User: The target is an RNA polymerase sigma factor from Lachnospiraceae, possibly a single domain of it, and the binder is a nanobody.

Target: MAEEEKLLMRLKNRKRNAIDEAIEVYTPYLSTVLYNMLGNRLPKEDIEEILSDVFVTLWKNADTIDLEKGTLRAYLAAVARNFALKN

Starting design: QVQLVESGGGLVQSGDSLRLSCTASGRTIFIKAMGWYRQAPGKRRELVADITNDGSTNYADSVKGRFTISRDNTKDTVYLQMNSLKPEDTAVYYCNAEMAILGRQYWGKGTQVTVSS

How does this design sit on the target?

Advisor: It lies against a helical surface. Numbering each chain sequentially, without an antibody scheme, Arg27 in CDR1 forms a salt bridge with target Asp53, Ile29 rests on target Trp59, and Phe30 covers target Ile23, Ser52, Phe55 and Val56. CDR3 stretches from target Ile23 to Lys44 and Glu48. These structures and every effect on binding are computed predictions, not measurements.

User: What happens with Thr28→Ser, Ile29→Pro, Ile31→Val and Ile101→Val?

Advisor: The Thr28 backbone hydrogen-bonds to target Arg16, which Ile31 grazes. Ile29 meets target Trp59, and Ile101 meets target Ile23, Glu48, Leu51 and Ser52. The variant is computed to be unfavorable and has no reliable pose. Proline may distort CDR1, though no mutation is isolated.

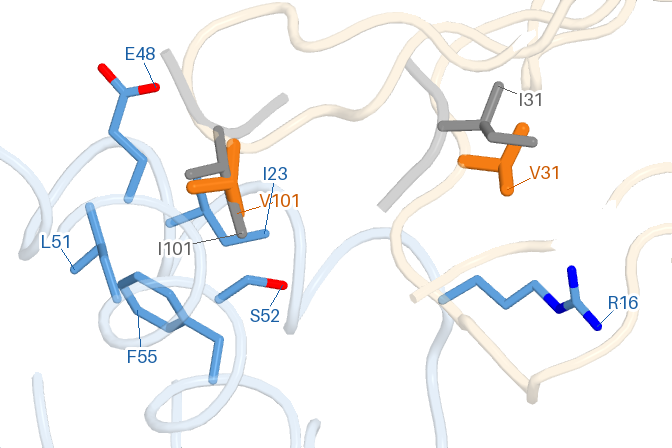
Ile101→Val and Ile31→Val near target Arg16, Ile23 and Leu51, with old side chains gray, new ones orange and target residues blue. Here and below, any dashes link polar atoms that lie close in one sampled model; the description keeps to bonds found in a majority of the models.

User: And Leu102→Val?

Advisor: Leu102 in CDR3 lies against target Lys44, Ile47, Glu48 and Leu51. Predicted affinity increases, so this becomes the parent, the design that further mutations build on. Valine keeps only Glu48. Binder Ile29 gains target Val56, while binder Arg27 loses Val56 and Ser52. These contacts do not readily explain the gain.

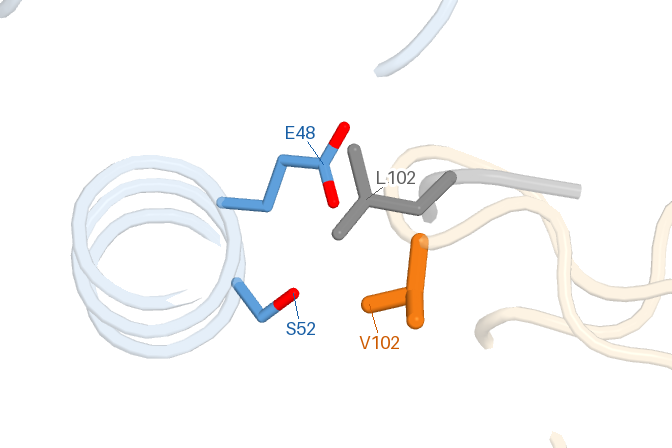
Leu102→Val near target Glu48 and Ser52, with the old binder overlaid on the new pose.

User: What about Arg27→Phe, Ile29→Phe, Asn53→Thr and Ile101→Arg?

Advisor: Arg27 pairs with target Asp53, Ile29 touches target Ile19, Val56 and Trp59, and Asn53 in CDR2 hydrogen-bonds to target Asp20. Ile101 sits among target Ile23, Glu48, Leu51 and Phe55. The calculation strongly disfavors the variant and cannot place it reliably. Losing a salt bridge while putting charge into a largely nonpolar patch may be responsible.

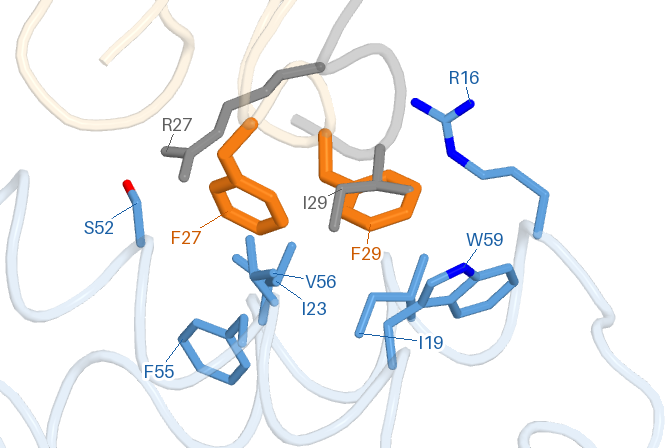
Ile29→Phe and Arg27→Phe near target Ile19, Val56 and Trp59.

User: What does Ile101→Phe do alone?

Advisor: Ile101 occupies that same target patch around Ile23 and Leu51. Predicted affinity decreases, and the parent stays. The ring keeps those two residues and adds Ser52 but loses Glu48 and Phe55, while binder Arg27 regains target Val56. The larger side chain may fit poorly among its present neighbors.

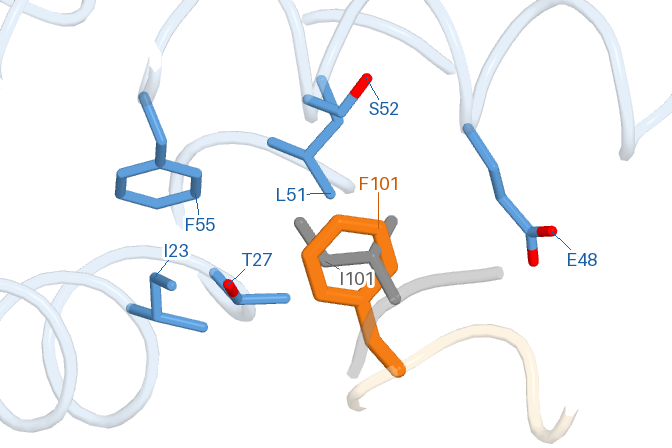
Ile101→Phe near target Ile23, Leu51, Ser52 and Phe55.

User: How about Ile29→Met, Phe30→Leu, Ala100→Phe and Ile101→Phe?

Advisor: Ile29 touches target Ile19, Val56 and Trp59, and Phe30 covers target Ile23, Ser52, Phe55 and Val56. Ala100 only brushes target Ile23, beside the patch Ile101 holds. The variant is computed to be favorable and becomes the parent.

Met29 keeps target Trp59, Leu30 keeps target Ser52 and Val56, and Arg27 reaches Val56 again. Phe100 lies on target Asp20 and Ile23, and Phe101 spans target Ile23, Glu48, Leu51, Ser52 and Phe55. Since Phe101 alone is disfavored, context matters. Perhaps the smaller Leu30 frees room for its ring, but no single mutation can take the credit.

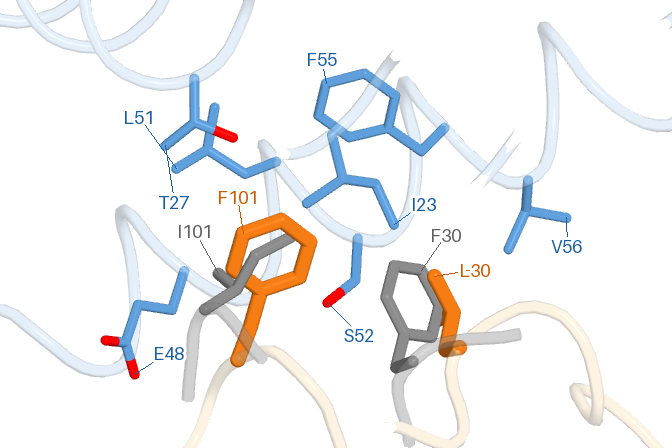
Ile101→Phe and Phe30→Leu near target Ile23, Leu51, Phe55 and Val56.

User: What follows from Leu30→Pro, Phe100→Leu, Phe101→Gln and Gly103→Lys?

Advisor: Leu30 and the two rings cover the target from Asp20 and Ile23 across to Val56, while Gly103 has no stable partner. Predicted affinity decreases sharply, and no dependable pose emerges. Removing both rings probably strips away nonpolar packing, and proline may strain CDR1.

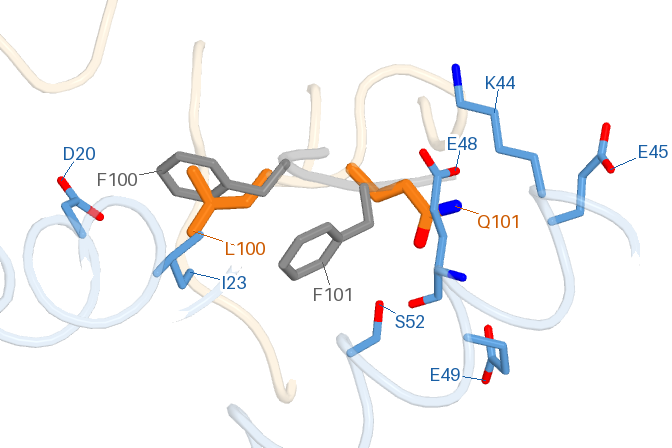
Phe101→Gln and Phe100→Leu near target Asp20, Ile23 and Glu48, with the variant overlaid on the parent's pose.

User: And Arg27→Asn, Leu30→Glu, Phe100→Pro and Phe101→Thr?

Advisor: Arg27 pairs with target Asp53, Leu30 touches target Ser52 and Val56, and both rings meet target Ile23. By the model, this variant is far less likely to bind, and its placement is uncertain. Trading positive charge for negative plausibly suits this acidic surface poorly, on top of the lost rings.

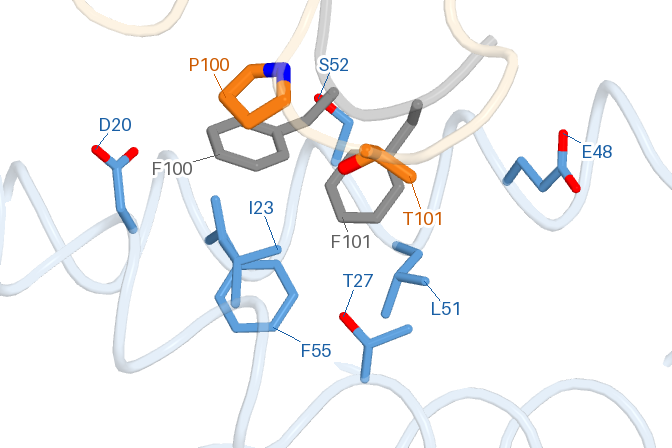
Phe101→Thr and Phe100→Pro near target Asp20, Ile23 and Phe55.

User: What about Arg27→Gly by itself?

Advisor: Arg27 makes the salt bridge to target Asp53 and leans on target Val56. The mutation is computed to be strongly unfavorable. Glycine makes no lasting contact, which suggests that arginine's charge and reach matter, although a looser loop could also contribute.

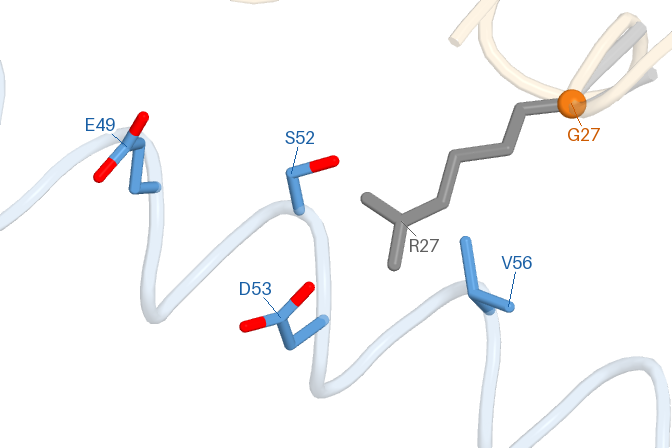
Arg27→Gly near target Glu49, Ser52, Asp53 and Val56.

User: And Leu30→Gly?

Advisor: Leu30 rests on target Ser52 and Val56. Predicted affinity decreases greatly, with no trustworthy pose. Leucine probably fills space against the helix and steadies CDR1, which glycine, lacking a side chain, cannot do.

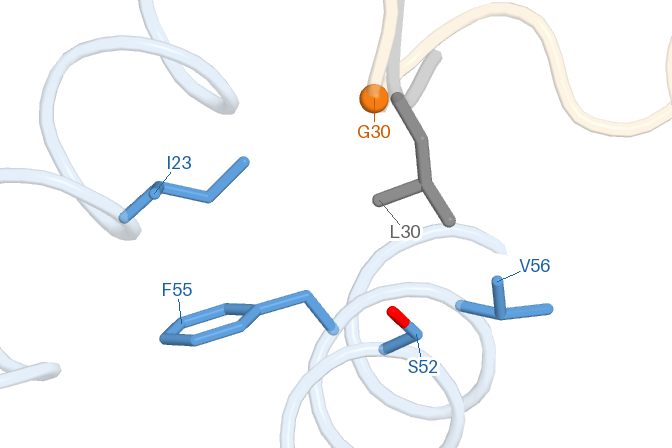
Leu30→Gly near target Ser52, Phe55 and Val56, with the variant overlaid on the parent's pose.

User: How do Arg27→Lys, Leu30→Ile, Phe100→Leu and Phe101→Tyr fare?

Advisor: The CDR1 pair contacts target Ser52, Asp53 and Val56, and the rings cover the area around target Ile23. The calculation strongly disfavors the variant and leaves its position unresolved. Each swap is chemically mild, so exact shape may matter: isoleucine branches nearer the backbone, and tyrosine adds a hydroxyl that needs a partner.

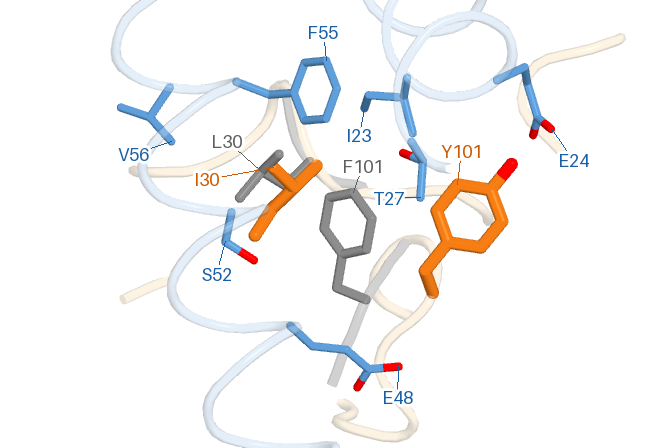
Phe101→Tyr and Leu30→Ile near target Ile23, Ser52 and Phe55, with the variant overlaid on the parent's pose.

User: What of Arg27→Gly, Met29→Phe, Asn53→Met and Phe101→Met?

Advisor: In order, the old residues contact target Asp53 and Val56, Trp59, Asp20, and the patch around Leu51. The model makes this variant much less likely to bind and finds no convincing pose. Arg27→Gly is already strongly disfavored alone, so little can be learned about the others.

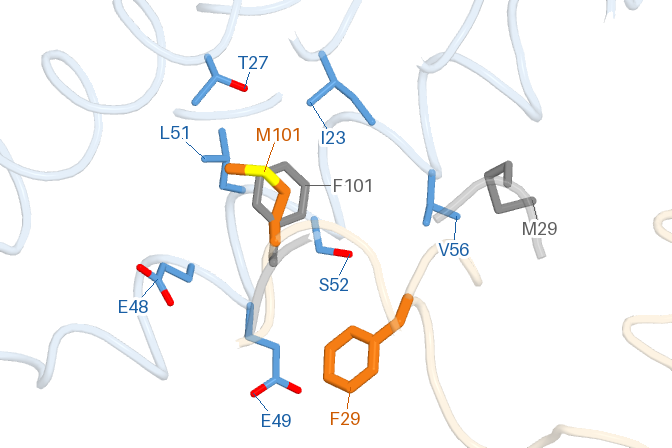
Phe101→Met and Met29→Phe near target Ile23, Leu51 and Val56.

User: What does Val102→Asn do?

Advisor: In the parent, Val102 hydrogen-bonds to target Glu48 through its backbone. The mutation is favored by the calculation and is carried into a new parent. Asn102 keeps that bond, nestles against target Glu45 and Glu48, and adds hydrogen bonds to the Glu45 backbone and to Glu49. An amide can donate hydrogen bonds, so it likely suits this acidic edge better than a hydrocarbon side chain.

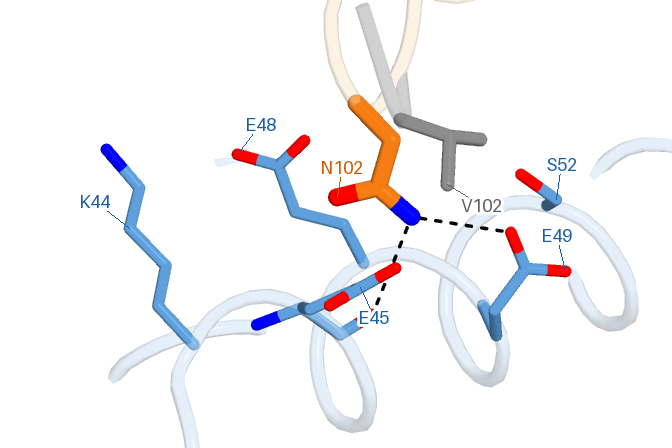
Val102→Asn near target Glu45, Glu48 and Glu49.

User: And Met29→Ala, Phe100→Thr, Phe101→Arg and Asn102→Asp?

Advisor: Met29 now touches target Ile19 and Trp59, the rings share target Ile23, and Asn102 bonds to the acidic edge. Predicted affinity decreases steeply. Arg101 forms a salt bridge with target Glu48 and a hydrogen bond to Ser52, and Ala29 contacts target Arg16, Val56 and Trp59. However, Thr100 hardly reaches the target, and Asp102 has no steady partner.

Elsewhere, binder Arg27 gains target Glu49, and target Arg16 exchanges the framework's Thr74, Lys75 and Asp76 for binder Asn53. The new polar bonds apparently cannot offset lost packing and a negative charge beside glutamates.

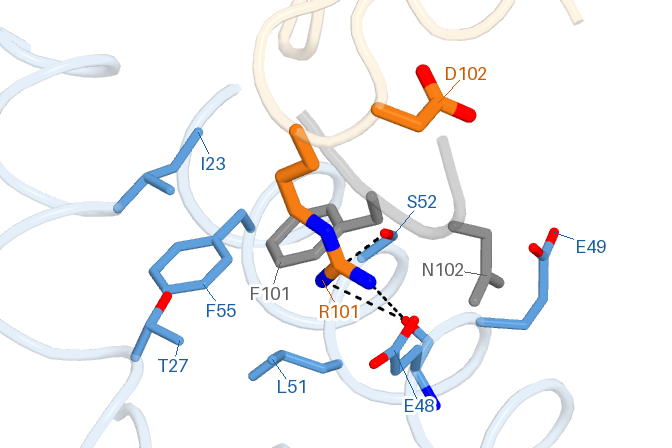
Phe101→Arg and Asn102→Asp near target Glu48, Glu49 and Ser52.

User: What about Thr28→Ser, Leu30→Asn, Ile31→Leu and Arg104→Ser?

Advisor: The Thr28 backbone bonds to target Arg16, Leu30 meets target Ser52 and Val56, Ile31 skims target Arg16 and Asp20, and Arg104 pairs with target Glu49. The variant is computed to be highly unfavorable, without a settled pose. A polar residue at 30 and the missing salt bridge are both plausible causes.

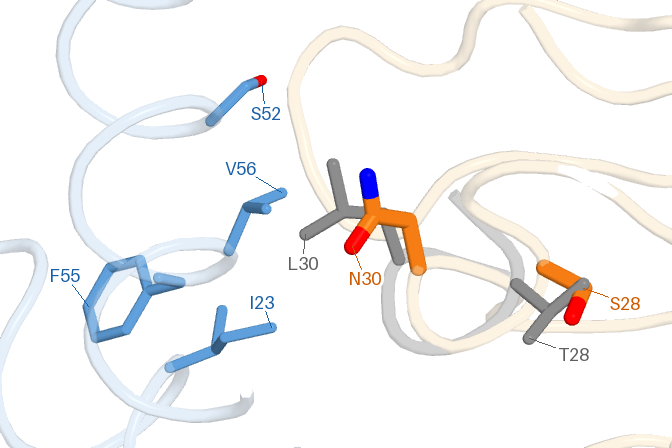
Leu30→Asn and Thr28→Ser near target Ser52 and Val56, with the variant overlaid on the parent's pose.

User: How about Arg27→Tyr, Ile31→Leu, Asn53→Leu and Phe101→Ala?

Advisor: Arg27 and Asn53 engage target Asp53 and Asp20 respectively, Ile31 is peripheral near target Arg16, and Phe101 fills the patch around target Leu51. The calculation heavily disfavors the variant and yields no clear placement. Both aspartates lose polar partners and alanine is far smaller than the ring, any of which could contribute.

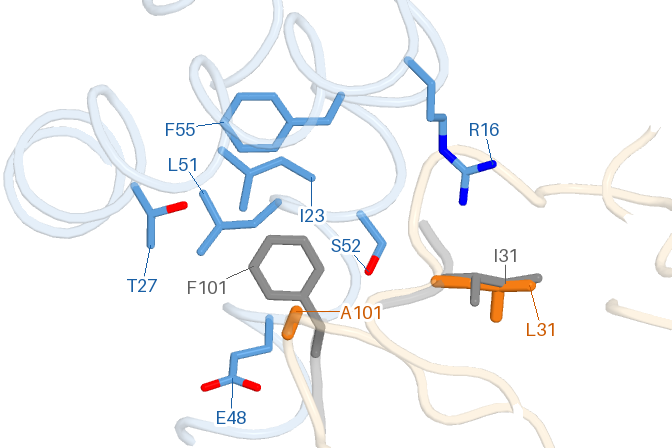
Phe101→Ala and Ile31→Leu near target Arg16, Ile23 and Leu51, with the variant overlaid on the parent's pose.

User: And Met29→Leu, Leu30→Phe, Phe100→Lys and Phe101→Ile?

Advisor: Met29 and Leu30 cover target Ile19, Trp59, Ser52 and Val56, while the rings flank target Ile23. Predicted affinity decreases markedly, and the pose is unreliable. Phe30 and Ile101 coexist in the starting design, so the trouble may lie in Lys100, Leu29 or the altered context.

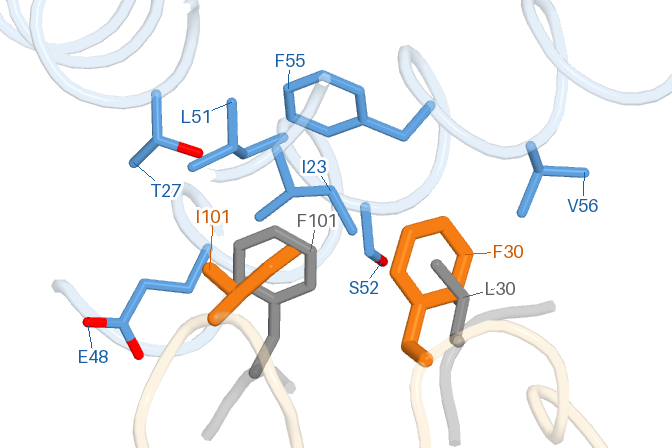
Phe101→Ile and Leu30→Phe near target Ile23, Phe55 and Val56.

User: What happens with Met29→Arg, Asn53→Ser, Phe100→Ala and Phe101→Ile?

Advisor: Met29 lies on target Ile19 and Trp59, Asn53 and Phe100 share target Asp20, and Phe101 reaches from target Ile23 to Phe55. By the model, the variant is far less likely to bind, with no well-defined pose. Shrinking both rings while bringing charge to a nonpolar contact probably costs packing.

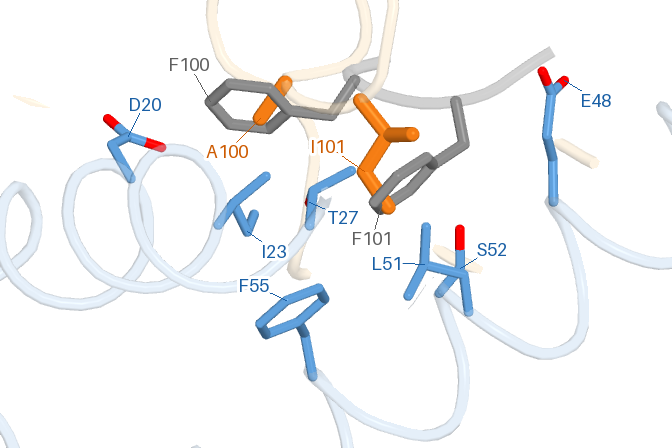
Phe101→Ile and Phe100→Ala near target Asp20, Ile23 and Phe55.

User: Which design comes out best overall?

Advisor: The one carrying Ile29→Met, Phe30→Leu, Ala100→Phe, Ile101→Phe and Leu102→Asn, the last by way of valine. Its predicted affinity is far above the starting design's, and its interface is modelled with confidence.

Final design: QVQLVESGGGLVQSGDSLRLSCTASGRTMLIKAMGWYRQAPGKRRELVADITNDGSTNYADSVKGRFTISRDNTKDTVYLQMNSLKPEDTAVYYCNAEMFFNGRQYWGKGTQVTVSS

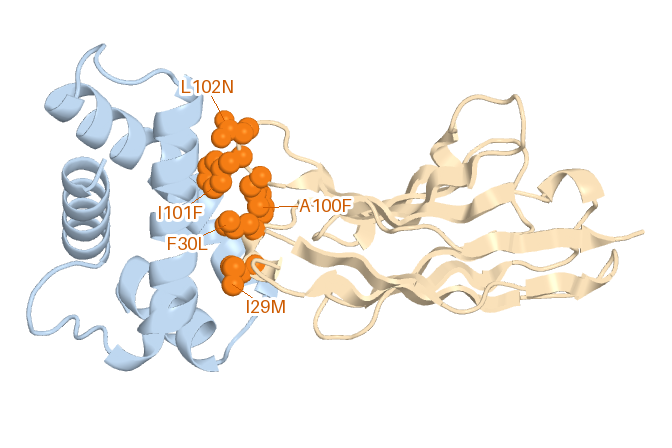
The whole final complex, with the target pale blue, the binder pale orange and side chains that differ from the start as orange spheres.

User: What does this target want from a binder?

Advisor: The predictions favor a nonpolar center with polar partners around it. Binder Phe100 and Phe101 cover the region of target Ile23, Leu51 and Phe55, with Leu30 on target Val56 and Met29 on target Trp59. These four are favored as a set, and Phe101 alone is not.

At the acidic rim, the predictions favor a long, positive Arg27 for target Asp53 and a hydrogen-bonding Asn102 for target Glu45, Glu48 and Glu49. Single mutations support both, as well as Leu30. Binder Asn53, Arg104 and Asp76 also pair with target Asp20, Glu49 and Arg16 respectively, though their separate worth is untested.

The calculation disfavors glycine at 27 or 30, along with combinations that replace the CDR3 rings, put charge in the nonpolar center, bring acidic side chains to this acidic face or introduce proline into the contacting loops.